Mutations in a nanobody designed against a Dioscorea protease inhibitor

The nanobody covered a surface of loops and short helical stretches on the subtilisin-chymotrypsin inhibitor WSCI-like protein from Dioscorea, where nonpolar side chains lay among charged residues and accessible backbone groups. All structures and binding effects described here were computed rather than measured and, however plausible, remain predictions.

Target sequence, possibly one domain of the protein: MKQFSEGNSPRMSICQACGRERQCAYSERKEWPELLGVDALEAKATIERTNKWVEVILMPCYSLDASATMNCCCNRVFLFVTDLKNGKVCKVPVVG

Starting nanobody: EVQLVESGGGLVQAGGSLRLSCVASGIIPSNSELAWYRQPPGNERDWVATIARRNIVYADSVKGRFTVSRDNAKNTLYLQMNSLEPEDTATYYCWDQENGIWGQGTLVTVSS

Residues were numbered sequentially along each chain, not by an antibody scheme. In the starting model, the binder's CDR1 met target K91 and V92, while CDR2 met L36, G37 and C90. Binder W47 rested on target C61, T82 and C90, and binder E44 on target Y62. The binder's Y37, W95 and W102 gathered around target L64. This design was the first running best, and each mutant was made from, and compared with, the running best of the time.

1. G100W, in the binder's CDR3, was predicted to be damaging. The glycine had made no lasting contact with the target, and with tryptophan the binder could not be placed reliably. No direct contact accounted for the loss.

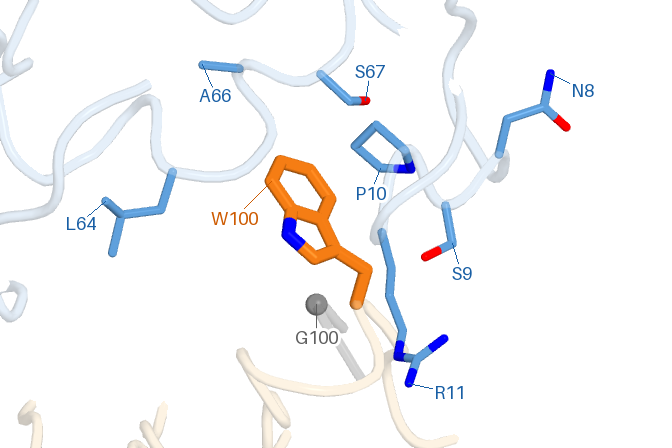
G100W near target R11, L64 and S67, with the old side chain gray, the new one orange and target residues blue. The close-ups each come from a single predicted structure, whose polar contacts are dashed; some don't hold up in repeat predictions, and the text doesn't count them.

2. For T50G/N55G, in CDR2, the prediction was severely damaging. Binder T50 had lain against target L36 and hydrogen-bonded to the C90 backbone, whereas N55 only grazed target P33. The mutant had no dependable binding mode. Stripping away the threonine side chain was the likelier cause, although two glycines might also have loosened the loop.

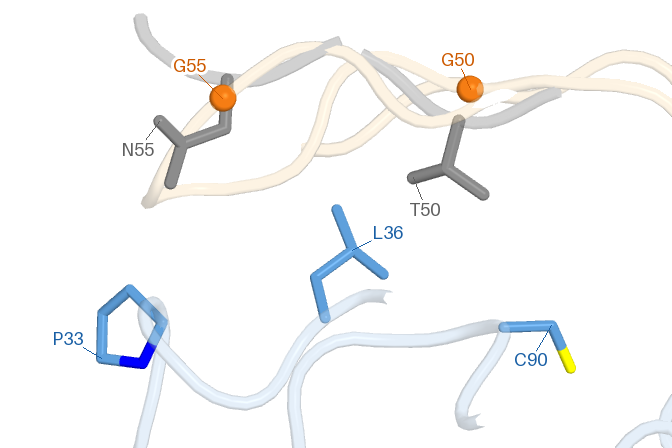
T50G/N55G overlaid on the earlier pose, beside target P33, L36 and C90.

3. E33D, in CDR1, was predicted to be highly damaging. The glutamate had leaned on target K91 and V92 and hydrogen-bonded to the V92 backbone, but the mutant's placement was uncertain. Aspartate keeps the charge with one methylene fewer, suggesting that reach mattered.

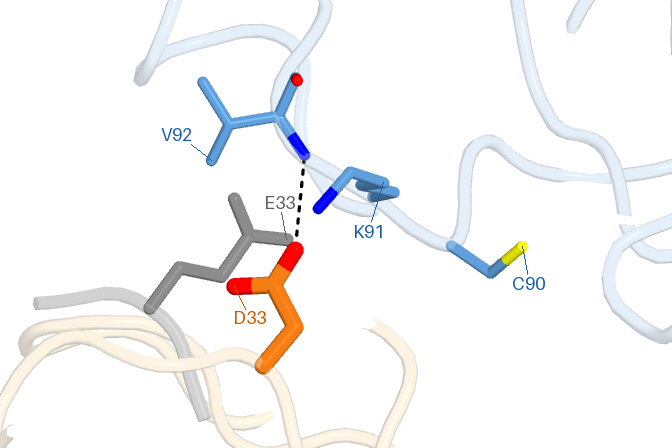
E33D beside target C90, K91 and V92.

4. E33R/R53H also came out as severely damaging, with no credible complex modelled. Binder R53 had lacked a stable partner, so suspicion fell on the longer, oppositely charged side chain at position 33, next to the positive target K91.

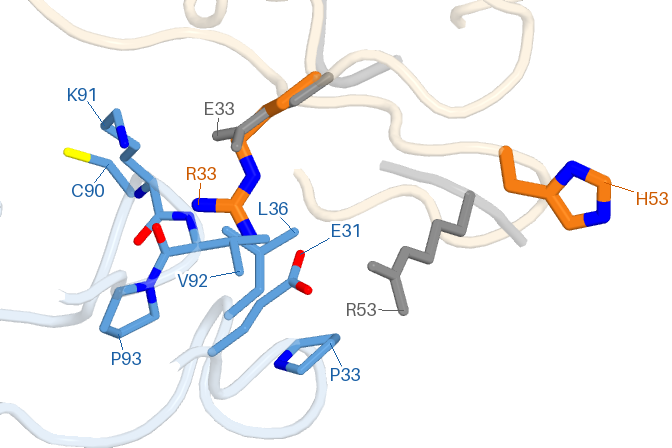
E33R/R53H superimposed on the earlier pose, with target E31, P33, K91 and V92.

5. T50V was predicted to be strongly damaging, and it left the binding geometry unresolved. Valine is about the size of threonine but carries a methyl in place of the hydroxyl. Nonpolar contact with target L36 therefore seemed insufficient without the hydrogen bond to the C90 backbone.

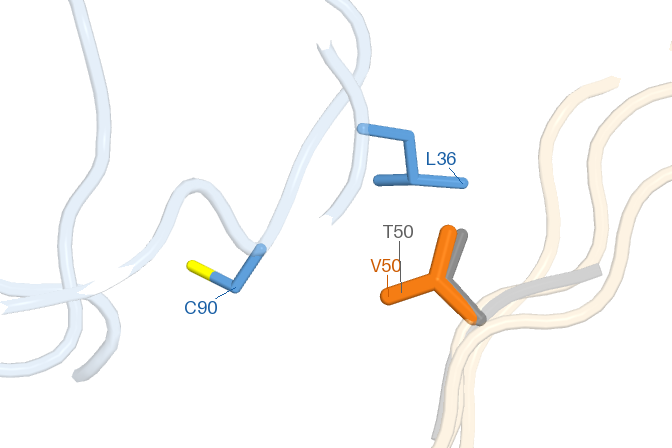
T50V overlaid on the earlier pose, next to target L36 and C90.

6. The pair E33W/R53I was very damaging in the prediction. A bulky ring replaced the glutamate that had bonded to target V92, and the binder found no convincing position. Any effect of the isoleucine could not be separated out.

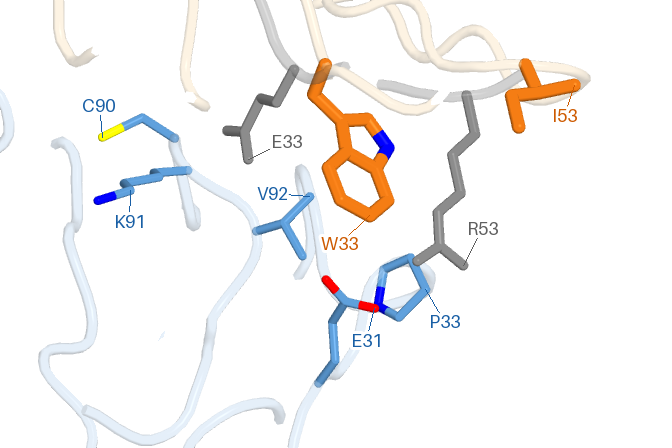
E33W/R53I with target E31, P33, K91 and V92.

7. G100E was predicted to be tolerated, with essentially no change. Like glycine, the glutamate had no persistent partner. Elsewhere, binder R53 met target P33, N55 hydrogen-bonded to the target E34 backbone and V57 reached target C90. These additions brought no net benefit, and the starting design remained the running best.

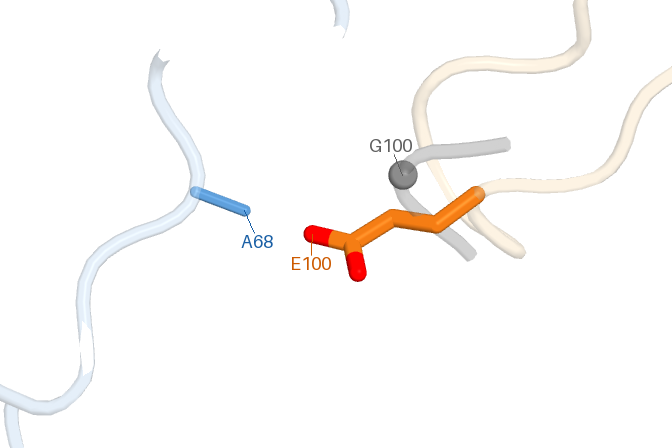
G100E near target A68.

8. A severely damaging effect was predicted for E33R/T50P. Both residues that had bonded to the target backbone at V92 and C90 were replaced, and no well-defined complex emerged. Proline may additionally have distorted the binder's strand.

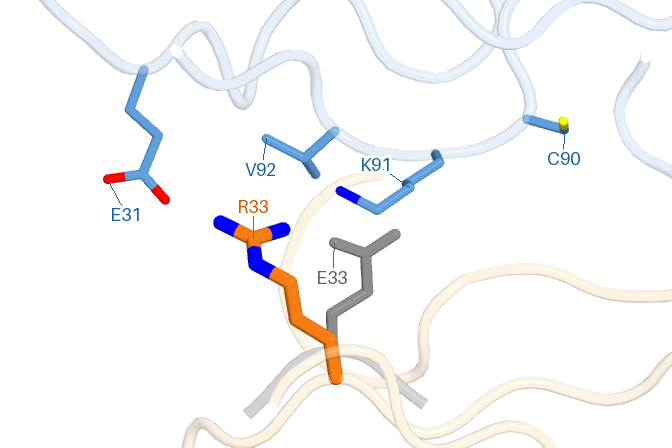
The E33R mutation, with the mutant set on the earlier pose, near target C90, K91 and V92.

9. V57I, in CDR2, was computed to be damaging. Valine had fitted against target L36 and G37, whereas the isoleucine mutant could not be positioned with confidence. Where the binder approached a target glycine so closely, there may have been little room for another carbon.

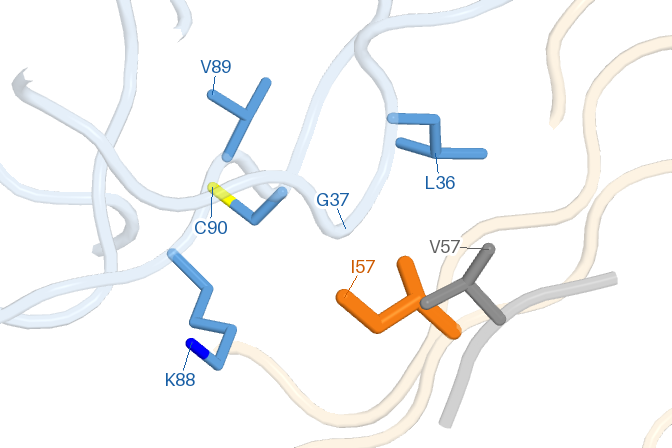
V57I beside target L36, G37 and C90.

10. A52L/R53H was likewise predicted to be damaging. Binder A52 had only brushed target L36 and V92, R53 had held no steady contact, and the mutant's orientation was unclear. Crowding by leucine was plausible, but neither mutation was tested alone.

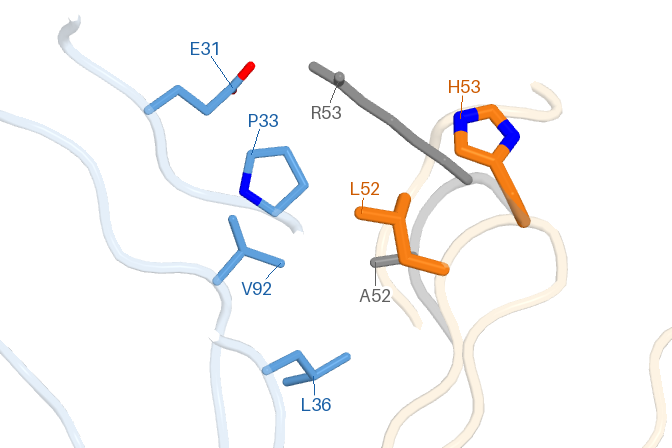
A52L/R53H among target E31, P33, L36 and V92.

11. G100D was damaging in the prediction and gave no reliable placement. Since the glycine had no stable contact to lose, the contacts did not explain why aspartate fared worse than glutamate.

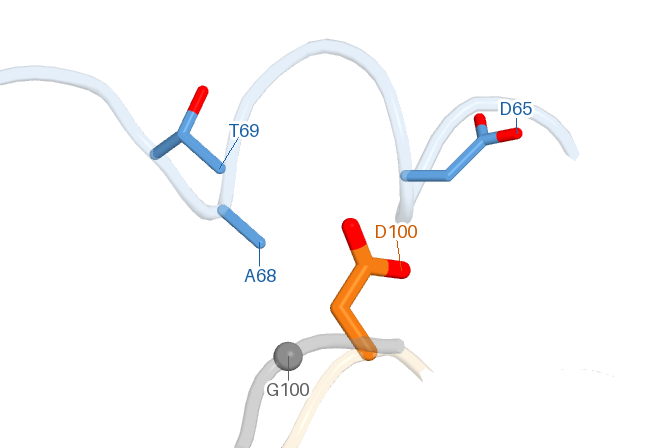
G100D near target D65, A68 and T69.

12. E33W by itself was predicted to be severely damaging. No trustworthy arrangement replaced the glutamate's contacts with target K91 and V92. The tryptophan was thus sufficient for a large loss without the R53I of mutant 6, probably because it could not reproduce the glutamate's shape or hydrogen bonding.

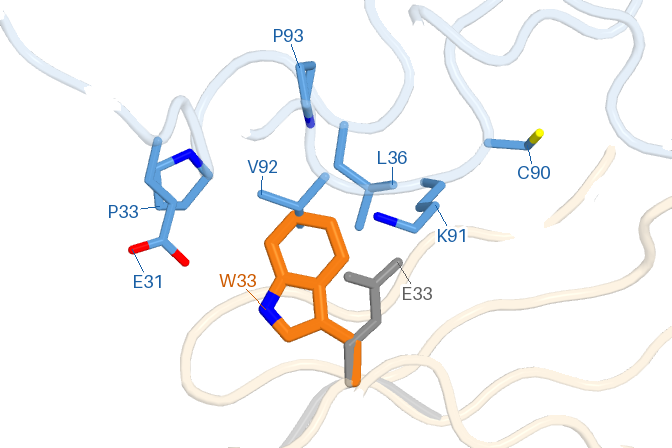
E33W superimposed on the earlier pose, with target C90, K91 and V92.

13. V57N/W95T was forecast to be highly damaging. Small polar residues replaced the valine on target L36 and G37 and the tryptophan on target L64, leaving the complex ill defined. Loss of hydrophobic contact at either site could have been responsible.

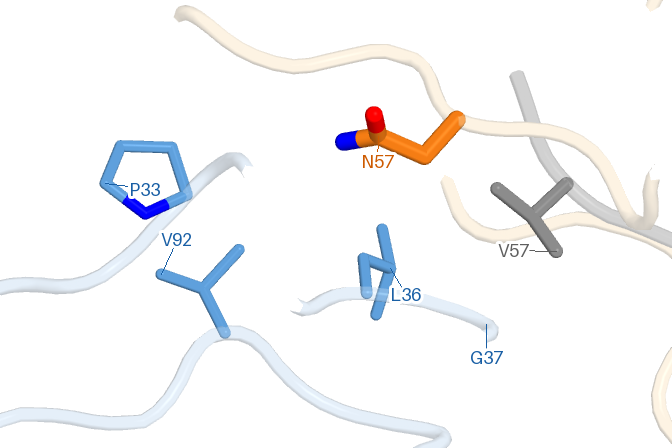
The V57N mutation beside target L36 and G37.

14. Q97E/G100Q, in CDR3, was predicted to be advantageous and became the running best. Binder Q97 had scarcely reached target K91, but E97 formed a salt bridge with it, while Q100 had no steady partner. The CDR2 contacts gained in mutant 7 reappeared. Charge pairing was an attractive explanation, although neither mutation was isolated.

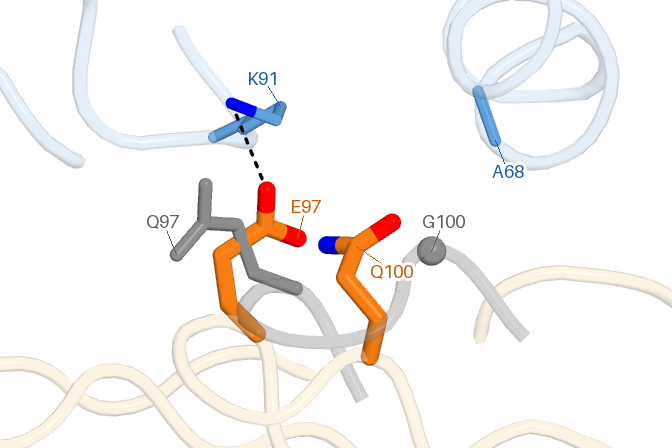
Q97E/G100Q with target A68 and K91.

15. E97R was tolerated in the prediction, about level with the running best, and was not carried forward. Arginine gave up the salt bridge but lay along target K91 and hydrogen-bonded to the V92 backbone. Binder Y37 gained a bond to the target C61 backbone, while N55 lost its bonds to target E34 and L36, and V57 left target C90. The salt bridge therefore appeared replaceable.

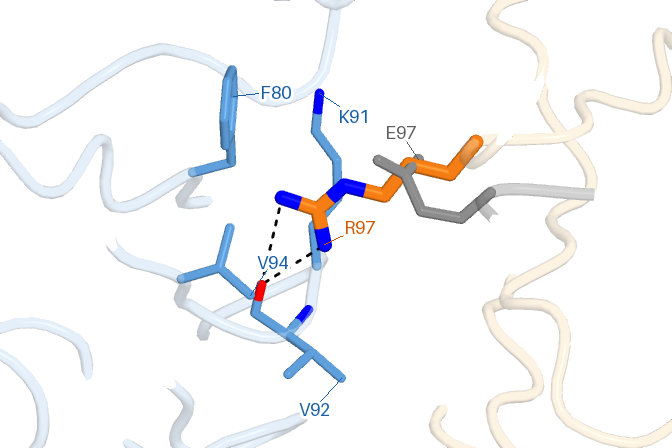
E97R near target F80, K91, V92 and V94.

16. N55Q/I56W was predicted to be damaging. Binder N55 had hydrogen-bonded to the backbone of target E34 and L36. The longer glutamine touched both residues but bonded only to E34. Position 56 still merely skimmed L36, and although binder E97 drew against target K91, R53 left target P33. A poorer fit of CDR2 may have outweighed the gains.

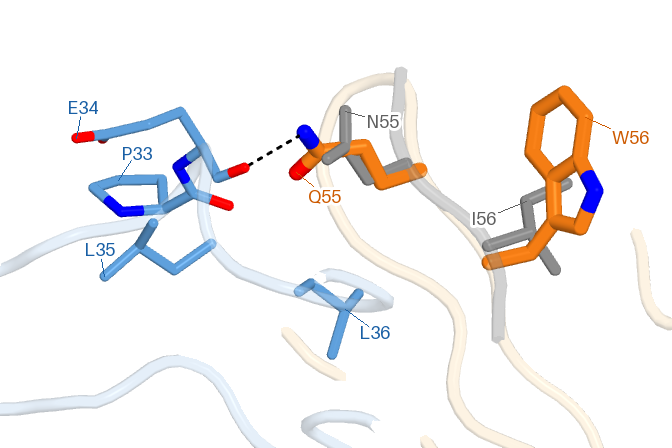
N55Q/I56W along target P33, E34, L35 and L36.

17. For R53F, the computed effect was damaging. Arginine had rested on target P33, whereas phenylalanine found no lasting contact. The rigid ring perhaps could not follow the path of the long, flexible side chain.

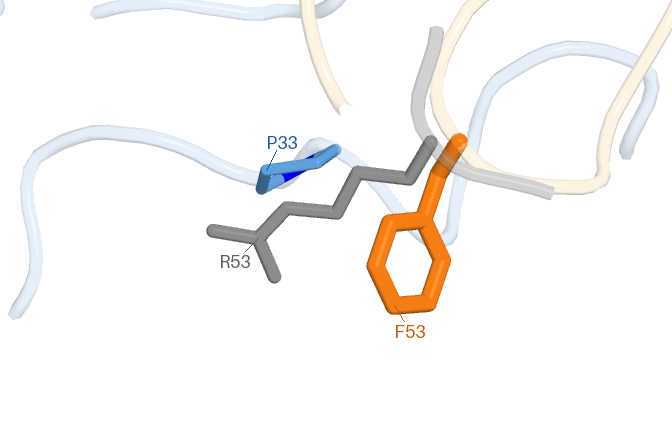
R53F near target P33.

18. I56T was predicted to be strongly advantageous and became the running best. Isoleucine had only grazed target L36, and threonine made no steady contact, but the binder shifted on the target. Binder Y37 settled against target C61, W95 reached target D65, and R54 took over target P33 from R53, while N55 lost its backbone hydrogen bonds. The smaller, more polar residue seemed to act indirectly, though the contacts did not reveal how.

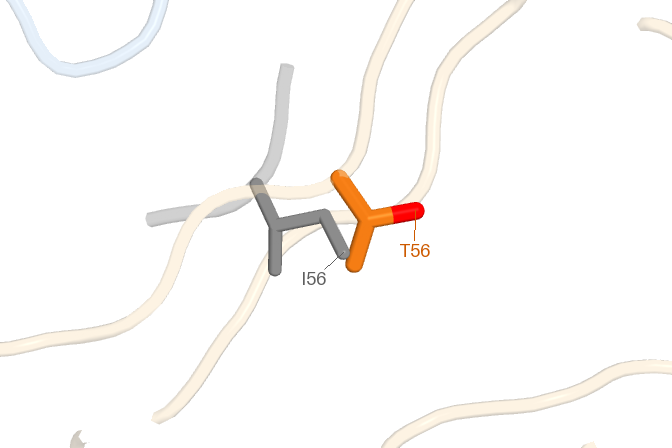
I56T, with no target residue near enough to be drawn.

19. E33Q was predicted to be severely damaging. Glutamate had touched target V92 and bonded to its backbone, whereas glutamine made these contacts with target L58 in a shifted pose. The newly gained contacts of binder Y37, R54 and W95 disappeared. Since the two side chains are similar in length, the carboxylate itself appeared important.

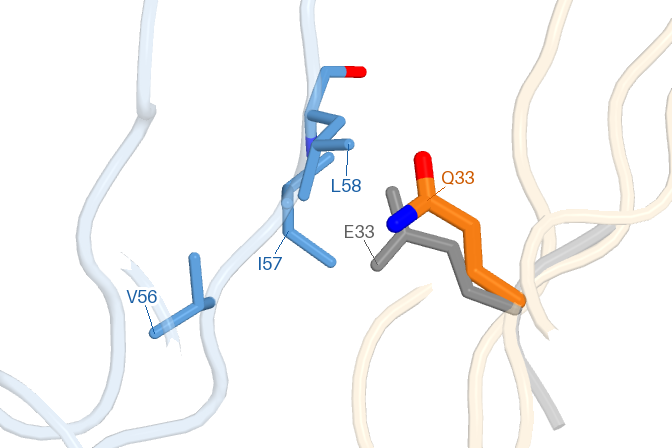
E33Q, with the old binder overlaid on the new pose, beside target V56, I57 and L58.

The best design overall was mutant 18, which carried I56T/Q97E/G100Q and was predicted to be far better than the start, with a confidently modelled interface.

Final nanobody: EVQLVESGGGLVQAGGSLRLSCVASGIIPSNSELAWYRQPPGNERDWVATIARRNTVYADSVKGRFTVSRDNAKNTLYLQMNSLEPEDTATYYCWDEENQIWGQGTLVTVSS

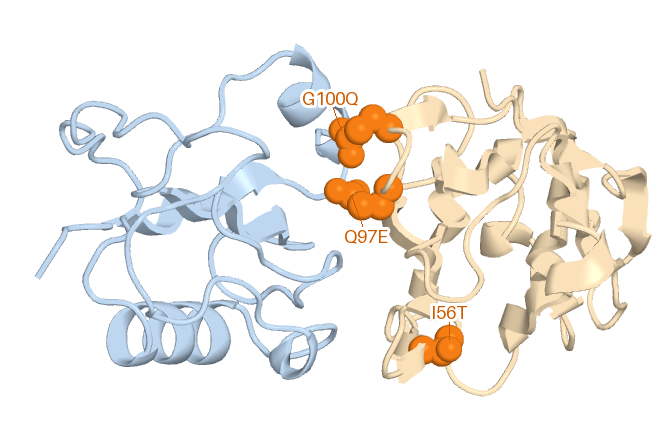
The whole final complex, with the target pale blue, the binder pale orange and side chains that differ from the start as orange spheres.

The predictions favored a binder that engaged the target backbone at V92 and C90 through glutamate at position 33 and threonine at 50. Around these anchors, binder V57 covered target L36 and G37, W47 covered C61, T82 and C90, and the aromatic Y37, W95 and W102 surrounded L64, with W102 also hydrogen-bonding to target D65. Long polar side chains completed the final interface: binder R53 and E97 formed salt bridges with target E31 and K91, while R54 and Q100 lay on target P33 and A68. Position 97 accepted arginine as well, and threonine was preferred to isoleucine at 56 despite making no steady contact. The predictions argued against even conservative mutations at 33, 50 and 57, against phenylalanine at 53, and against tryptophan or aspartate at 100.